# An antibody Fv against an Asp23/Gls24 family protein

The surface this antibody covers is largely helical, bordered by loops and a stretch of strand, and mixes acidic, basic and nonpolar side chains. It belongs to an Asp23/Gls24 family envelope stress response protein from Actinomycetota.

Target sequence: MEGHSSISTDVLASYAADAACEIDGVRGVVDGPRPRHKGVKVTEGGGAVALELHIAVDWGANVPTVGRAVQERVSEYLGRMADVSLRSVDVIVDEVGPPAAE

Starting antibody: VH: EVQLVQSGAEVKKPGESLKISCKGSGYTFTKHLMGWVRQMPGKGLEWMGIIDPKTGNTRYSPSFQGQVTISADKSITTAYLQWSSLKASDTAMYYCARINATRGRDYWGQGTLVTVSS VL: DIVMTQTPLSSPVTLGQPASISCRSSQSLLLYNGYNLLSWLQQRPGQPPRLLIYDASNRASGVPDRFSGSGAGTDFTLKISRVEAEDVGVYYCMQNLKVPETFGGGTKVEIK

Backbone model:
């Protein structure tokens, strides 16, 4: 199957969420406040794709470092697996998890 | 530390099937894409394709689409490259390489020599 | 596909002298965030490839500082400031921006 032109935004969002969750310090993606999303908003326009990821991080995580790592991993994964041109990848930390369970 | 250990050299005849392996260790297997690279005797490197071991999703170079199958078994941290019917032109060295988001192909297997001759 | 062109094809060099390898891509390797998705690999005789340089100019762990990468966009250079016997081998550039990921044709560095 020839590539990226047949890949839906739902599939792109799923790829991005999976990539984000592989980064140490990320607890998961979280739905945005409104409208409801899978924690990843994908916008196509101008021949490129913009992504907005909403994540939860571990308590005590270095947020700038985790956010950068997520951005880099998502960008690489989508470029290689989905072969899309990226306009931006914005990472927003919406939640911070509790300290380690007791 | 991080290691990619490939299965041993193979001598095969045209028409036979073959599945070679690449076992990763020293890292979380599902956190990195895995790629396969061919090097024909005396030639350069050719990208064959990649797999996401977590989901099994693959992307192939157009030259290799339909010619090989890339797969992974995450429960034993192993990626595979597979032919249903080998040709003499498949004689080459095959490498697996781990993909890192910022470093590209940061670790490589030792290579598997596949020789296909009558 | 992004075509990667390396020059020279062969670089015989006297021990201790510099070597310079050029790589040109058919389209820009610049990502939106400023990264140039260009890597350099070293393949010593009888060995698998090894990562030397990533993001055009960053040395991989354990790579001596006599190796340096430079360039951006479409034009990239690998330099070895003082070639040692262990540096003999074939060097490849590789782009990581678009599928299929592609390699340069290789440059053989050898001692004359």
């Amino acid at each position: 199957m020839e590539g990226h032109s047949s890949i839906s935004t739902d599939v792109l969002a799923s790829y991005a969420a999976d990539a984000a969750c592989e980064i140490d310090g990320v607890r998961g993606v979280v739905d945005g406040p409104r409208p409801r999303h899978k924690g990843v908003k994908v916008t196509e326009g101008g021949g490129a794709v913009a992504l907005e990821l909403h994540i939860a991080v571990d308590w005590g995580a270095n947020v700038p470092t985790v956010g950068r790592a997520v951005q880099e991993r998502v960008s690489e994964y989508l470029g290689r697996m989905a072969d899309v041109s990226l306009r931006s990848v914005d990472v927003i930390v919406d939640e911070v998890g509790p300290p380690a369970a007791e | 530390e991080v290691q990619l250990v490939q299965s041993g050299a193979e001598v095969k005849k045209p028409g036979e099937s073959l599945k070679i392996s690449c076992k990763g260790s020293g890292y979380t297997f599902t956190k990195h894409l895995m790629g396969w690279v061919r090097q024909m005797p005396g030639k350069g490197l050719e990208w064959m394709g990649i797999i996401d071991p977590k989901t099994g999703n693959t992307r192939y170079s157009p030259s290799f689409q339909g010619q090989v199958t890339i797969s992974a078994d995450k429960s034993i941290t192993t990626a595979y490259l597979q032919w249903s019917s080998l040709k003499a032109s498949d004689t080459a060295m095959y490498y697996c390489a781990r993909i890192n988001a910022t470093r590209g192909r940061d670790y490589w297997g030792q290579g598997t020599l596949v020789t296909v001759s009558s | 596909d992004i075509v990667m062109t390396q020059t020279p094809l062969s670089s015989p060099v006297t021990l201790g002298q510099p070597a310079s390898i050029s790589c040109r891509s058919s389209q820009s390797l610049l990502l939106y965030n400023g990264y140039n998705l260009l890597s350099w690999l070293q393949q010593r005789p009888g060995q698998p490839p090894r990562l030397l340089i990533y993001d055009a100019s960053n040395r991989a762990s354990g790579v001596p500082d006599r190796f340096s990468g430079s360039g951006a966009g479409t034009d990239f250079t690998l330099k070895i400031s003082r070639v040692e016997a262990e540096d003999v081998g074939v060097y490849y550039c590789m782009q990581n921006l678009k599928v299929p990921e592609t390699f340069g044709g290789g440059t053989k560095v050898e001692i004359k």

All structures and binding effects here are computed, not measured. Numbering runs sequentially along each chain. Each variant is made from, and compared with, the best design so far, called the reference.

## CDR-L1 and the heavy-chain loops

Q: What does light-chain Y35K do to the starting design?

A: Predicted affinity decreases. The tyrosine hydrogen-bonds to target R68 and E72 and rests against E72. Lysine could in principle pair with that glutamate, but the variant has no reliable pose, so the cause stays open.

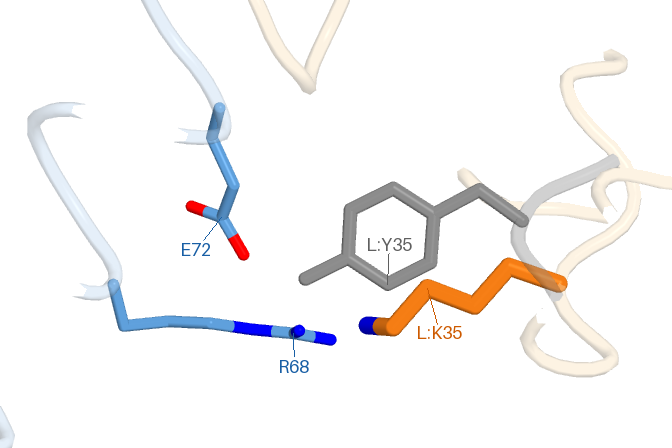
Light-chain Y35K laid onto the reference pose near target R68 and E72, with the old side chain gray, the new one orange and target residues blue. Here and below, any dashes link polar atoms that lie close in one sampled model; the text counts only contacts that most of the models share.

Q: How does heavy-chain D52Y/K54N fare with light-chain L31V?

A: It is a far poorer predicted binder. Heavy-chain D52 lies against target Y77 and hydrogen-bonds to it, while the other two positions make little or no contact. Replacing the aspartate is the natural suspect, though the new pose is uncertain and no swap is isolated.

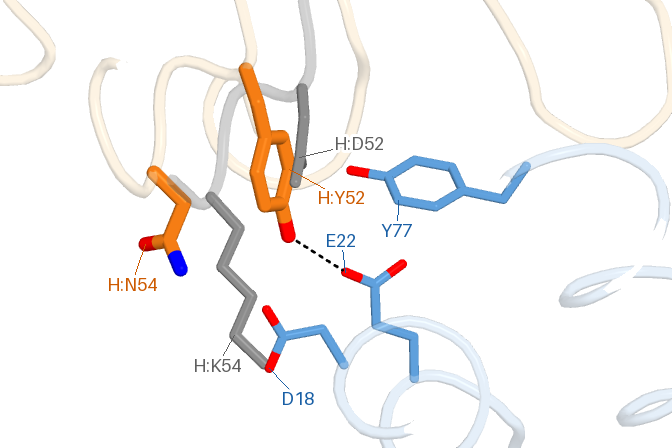
Heavy-chain D52Y/K54N with target D18, E22 and Y77.

Q: What about heavy-chain T58I with light-chain Y32K?

A: The pair is predicted to weaken binding greatly. Light-chain Y32 hydrogen-bonds to target S75 and lies across L86 through V89, whereas heavy-chain T58 only grazes target M81. The variant cannot be placed confidently, but a flexible lysine probably covers that patch less well than a ring.

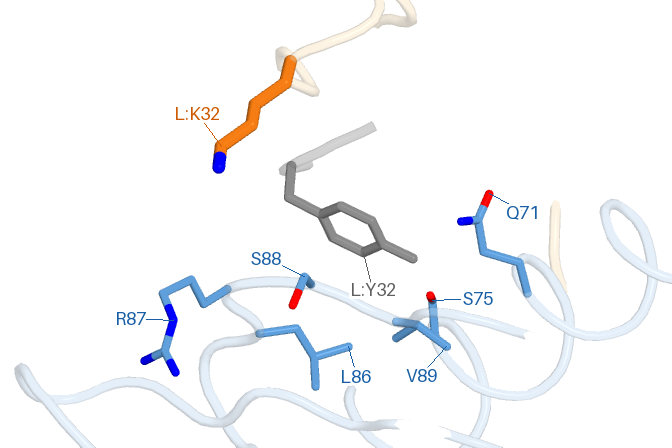
Light-chain Y32K on the reference pose, with target Q71, S75 and L86 through V89.

Q: What follows from heavy-chain I50T/N100E plus light-chain Y35F?

A: Predicted affinity falls sharply, and no dependable pose emerges. Threonine offers less nonpolar surface where heavy-chain I50 meets target R80 and M81, and phenylalanine lacks the hydrogen-bonding hydroxyl of light-chain Y35. Heavy-chain N100 only brushes target E76 and R80, but any of the swaps could contribute.

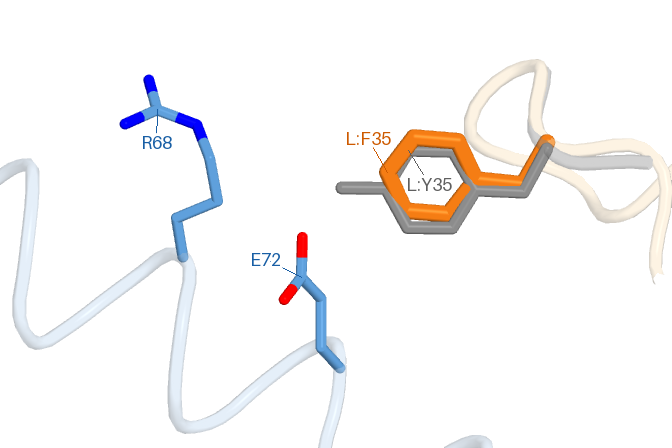
Light-chain Y35F beside target R68 and E72.

Q: How does heavy-chain L33V/K54Q compare?

A: This is a much poorer predicted binder. Heavy-chain L33 nestles against target Y77, R80 and M81, while heavy-chain K54 skims target D18 and E22. The shorter valine may not reach as well, although an uncertain pose and the accompanying loss of charge leave that unproven.

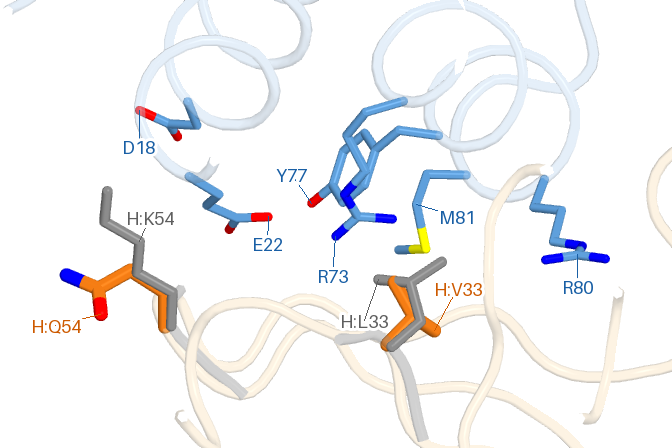
Heavy-chain L33V/K54Q on the reference pose, with target D18, E22, Y77, R80 and M81.

Q: And heavy-chain K31R/N100M?

A: Binding is predicted to weaken greatly. Heavy-chain K31 forms a salt bridge with target D24 and a hydrogen bond to the backbone of target E22. Arginine keeps the charge but changes its geometry, and methionine puts a nonpolar group near target E76 and R80. Without a trustworthy pose, neither can be singled out.

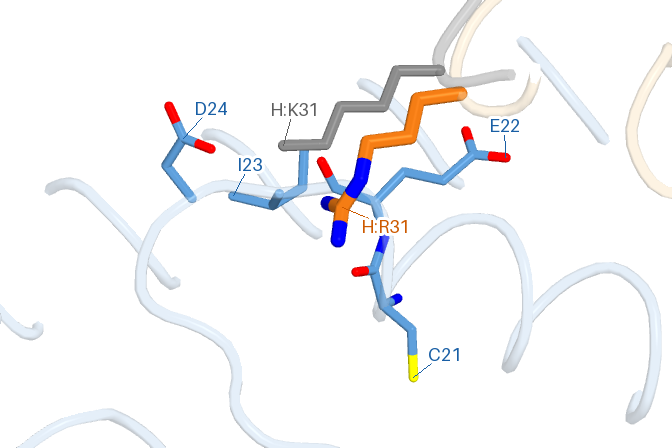
Heavy-chain K31R on the reference pose, with target C21 through D24.

Q: What happens with heavy-chain R59P and light-chain Y32W?

A: Predicted affinity decreases, and the pose is unresolved. Heavy-chain R59 leans on target M81 and D83, a reach proline lacks. Tryptophan keeps an aromatic ring but may not reproduce the tyrosine's hydrogen bond to target S75.

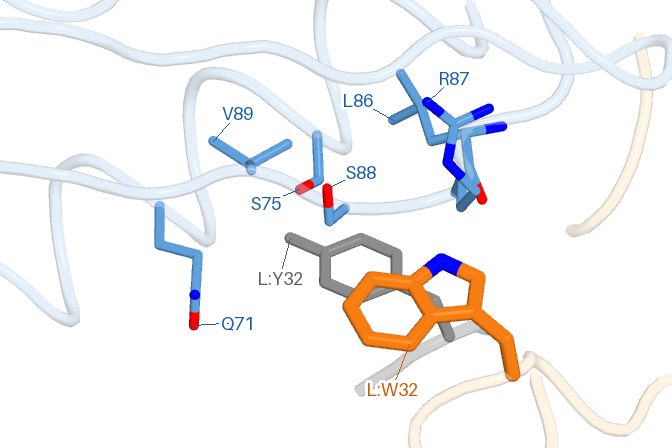
Light-chain Y32W on the reference pose, with target Q71, S75 and L86 through V89.

## Along the target helix

Q: What does heavy-chain N100D/A101P do together with light-chain Y35K?

A: Predicted affinity increases, and this variant becomes the reference. Light-chain K35 forms a salt bridge with target E72, and heavy-chain T102 trades packing against E72 for a hydrogen bond. Heavy-chain P101 rests on target R73 and E76, where alanine met E72 and E76, and heavy-chain D100 only grazes E76. Heavy-chain K31 loses its hydrogen bond to target E22, and light-chain E101 its packing against target R80.

Light-chain Y35K alone lowers predicted affinity, so its value appears to depend on the accompanying CDR-H3 swaps.

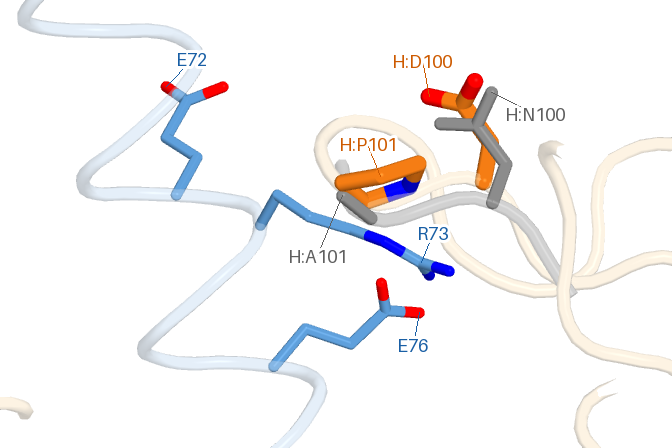
Heavy-chain N100D/A101P with target E72, R73 and E76.

Q: Where does heavy-chain T30S with light-chain Y32L/N96G lead?

A: It gives a far poorer predicted binder, with no reliable pose. Heavy-chain T30 and light-chain N96 scarcely reach the target, but light-chain Y32 now spans target Q71, S75 and L86 through V89. Leucine has neither its flat ring nor its hydroxyl, a plausible cause of the loss.

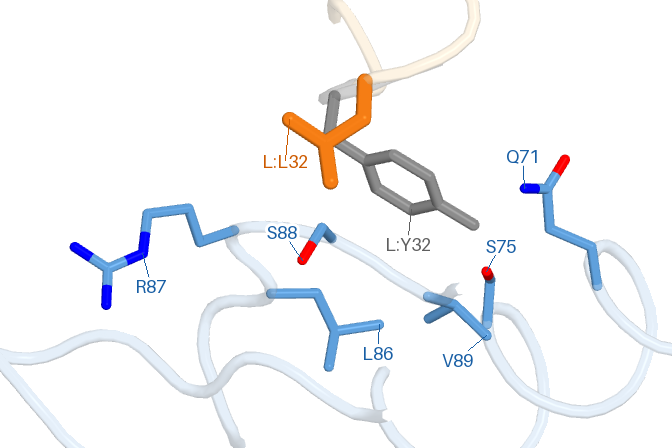
Light-chain Y32L on the reference pose, with target Q71, S75 and L86 through V89.

Q: What about heavy-chain P101A with light-chain N96S?

A: The pair is predicted to strengthen binding, and both swaps are carried forward. The restored alanine touches target R73 and E76 just as proline does. The serine hydrogen-bonds to target R80, which asparagine hardly contacts. That bond is the likelier explanation, though neither swap is tested alone.

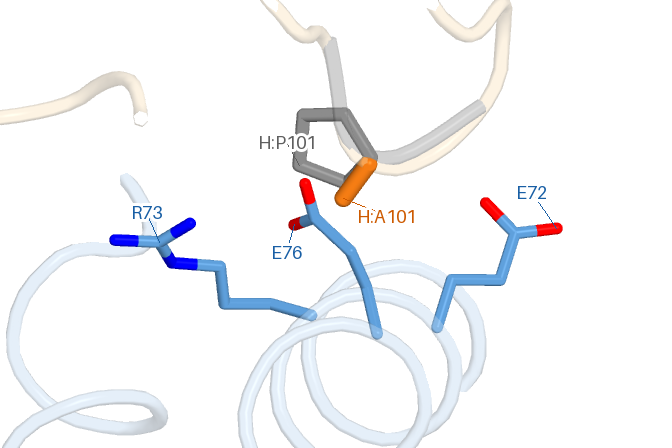
Heavy-chain P101A with target E72, R73 and E76.

## Target R80 and the surrounding surface

Q: What is the effect of heavy-chain R105Y?

A: Predicted affinity increases greatly, making this the new reference. The arginine holds a positive charge close to target R80, whereas the neutral tyrosine only brushes it. The gain therefore probably reflects relief of repulsion more than new contact by the ring. Heavy-chain R59 also gains a hydrogen bond to the backbone of target R80 and packing against target M81.

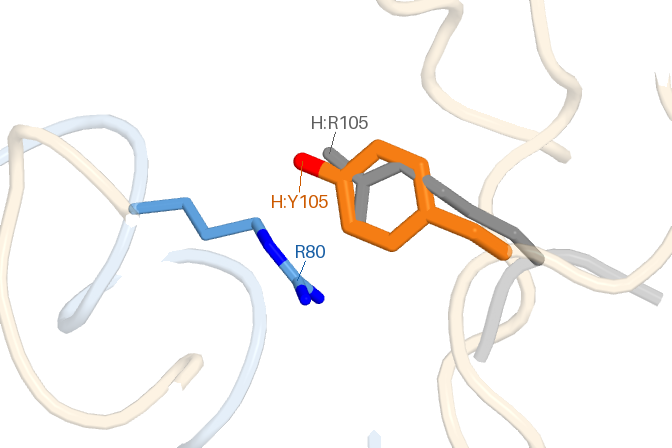
Heavy-chain R105Y beside target R80.

Q: How does heavy-chain D52Y fare with light-chain Y32Q?

A: It is a much poorer predicted binder. Heavy-chain Y52 lies against target Y77 and M81 but loses the aspartate's hydrogen bond. Light-chain Q32 keeps only target R87 from the tyrosine's broad patch, and heavy-chain I99 loses its packing against target R80. Both swaps may share the cost.

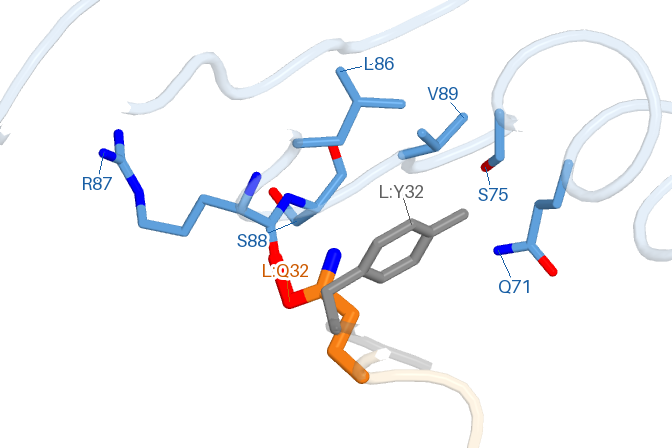
Light-chain Y32Q with target Q71, S75 and L86 through V89.

Q: What comes of heavy-chain K54D/A101L plus light-chain N33R?

A: Predicted affinity drops steeply. In the reference, heavy-chain K54 forms a salt bridge with target E22, which aspartate would be expected to repel. Leucine may crowd the alanine's place against target R73 and E76, while light-chain N33 only skims target Q71. The variant's pose is too uncertain to check these ideas.

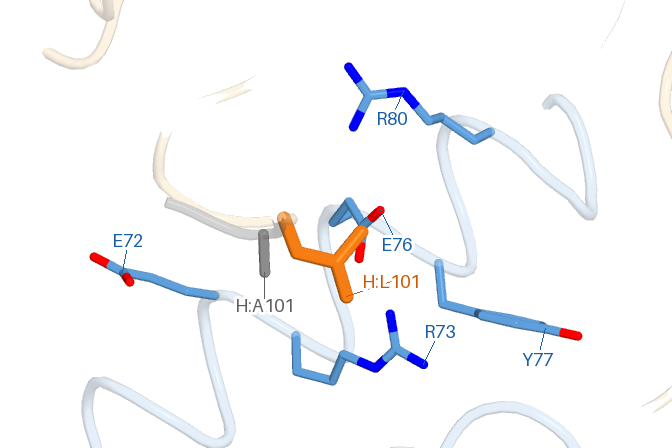
Heavy-chain A101L on the reference pose, with target E72, R73, E76, Y77 and R80.

Q: And heavy-chain A101P with light-chain L31M/A60L?

A: Predicted affinity is essentially unchanged, so the reference stays. Proline meets target R73 and E76 as alanine does, and neither light-chain position contacts the target steadily before or after. Light-chain Y32 loses its contact with target Q71 at no evident net cost.

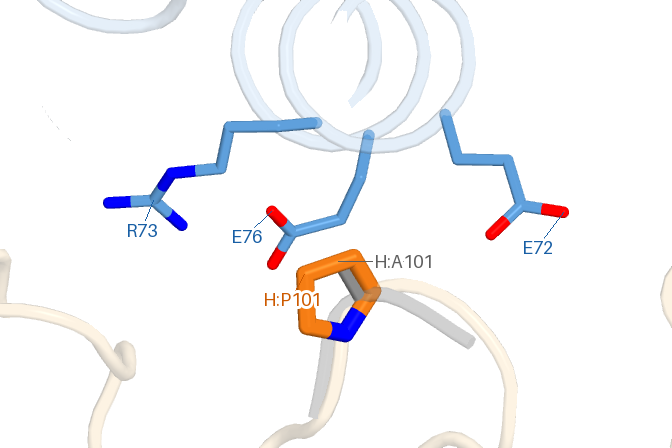
Heavy-chain A101P with target E72, R73 and E76.

Q: What does heavy-chain A101G do with light-chain N33T/E101D?

A: The combination is predicted to weaken binding greatly. Glycine gives up the alanine's packing against target R73 and E76, and threonine loses a faint contact with target Q71. Light-chain D101 keeps the salt bridge to target R80 but no longer lies against it, nor does heavy-chain I99. Light-chain S96 now bonds to R80 through its backbone, and heavy-chain L33 gains contact with target E76. The shorter side chains seem to loosen the fit even though the charge pairing survives.

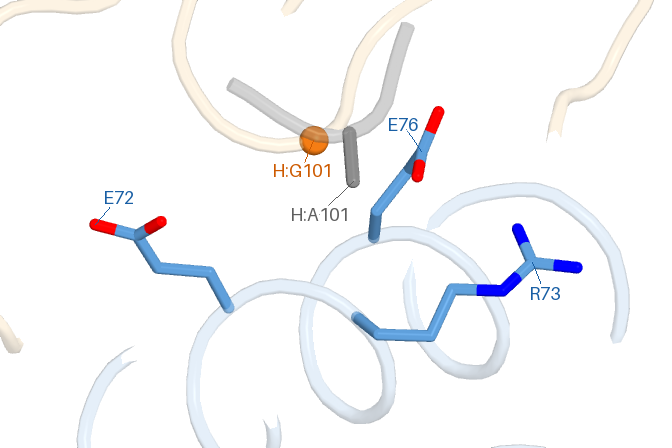
Heavy-chain A101G with target E72, R73 and E76.

## The whole interface

The best design carries heavy-chain N100D/R105Y and light-chain Y35K/N96S. It is a far better predicted binder than the start, with a confidently modelled interface.

Final antibody: VH: EVQLVQSGAEVKKPGESLKISCKGSGYTFTKHLMGWVRQMPGKGLEWMGIIDPKTGNTRYSPSFQGQVTISADKSITTAYLQWSSLKASDTAMYYCARIDATRGYDYWGQGTLVTVSS VL: DIVMTQTPLSSPVTLGQPASISCRSSQSLLLYNGKNLLSWLQQRPGQPPRLLIYDASNRASGVPDRFSGSGAGTDFTLKISRVEAEDVGVYYCMQSLKVPETFGGGTKVEIK

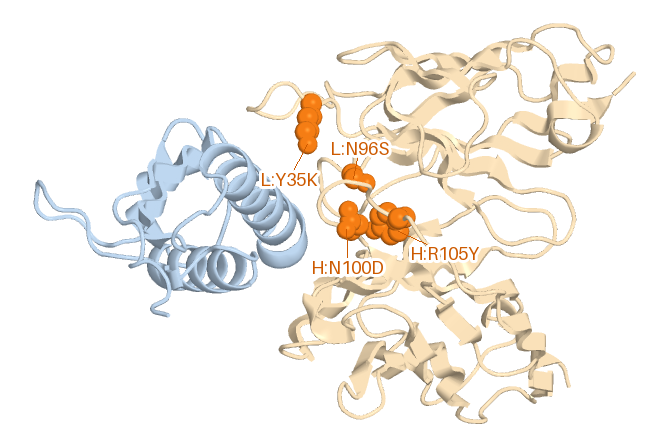
The final complex, with the target pale blue, the binder pale orange and side chains that differ from the start as orange spheres.

The predictions favor a close fit around target R80: nonpolar side chains at heavy-chain L33, I50 and I99 and light-chain V99, a salt bridge from light-chain E101, and a hydrogen bond from light-chain S96. The clearest single lesson is to avoid a positive charge beside it at heavy-chain position 105.

They also favor basic partners for the target's acids: heavy-chain K31, K54 and R59 for target D24, E22 and D83 respectively, and light-chain K35 for target E72, favored only in designs that also carry heavy-chain D100. Heavy-chain position 101 suits a compact alanine or proline. Light-chain Y32 supplies a ring and hydroxyl for target S75 and L86 through V89, and heavy-chain D52 a short hydrogen-bonding partner for target Y77.

Variants that replace those last two residues, or shorten the side chains around target R80, are consistently poorer predicted binders, although each carries other swaps too.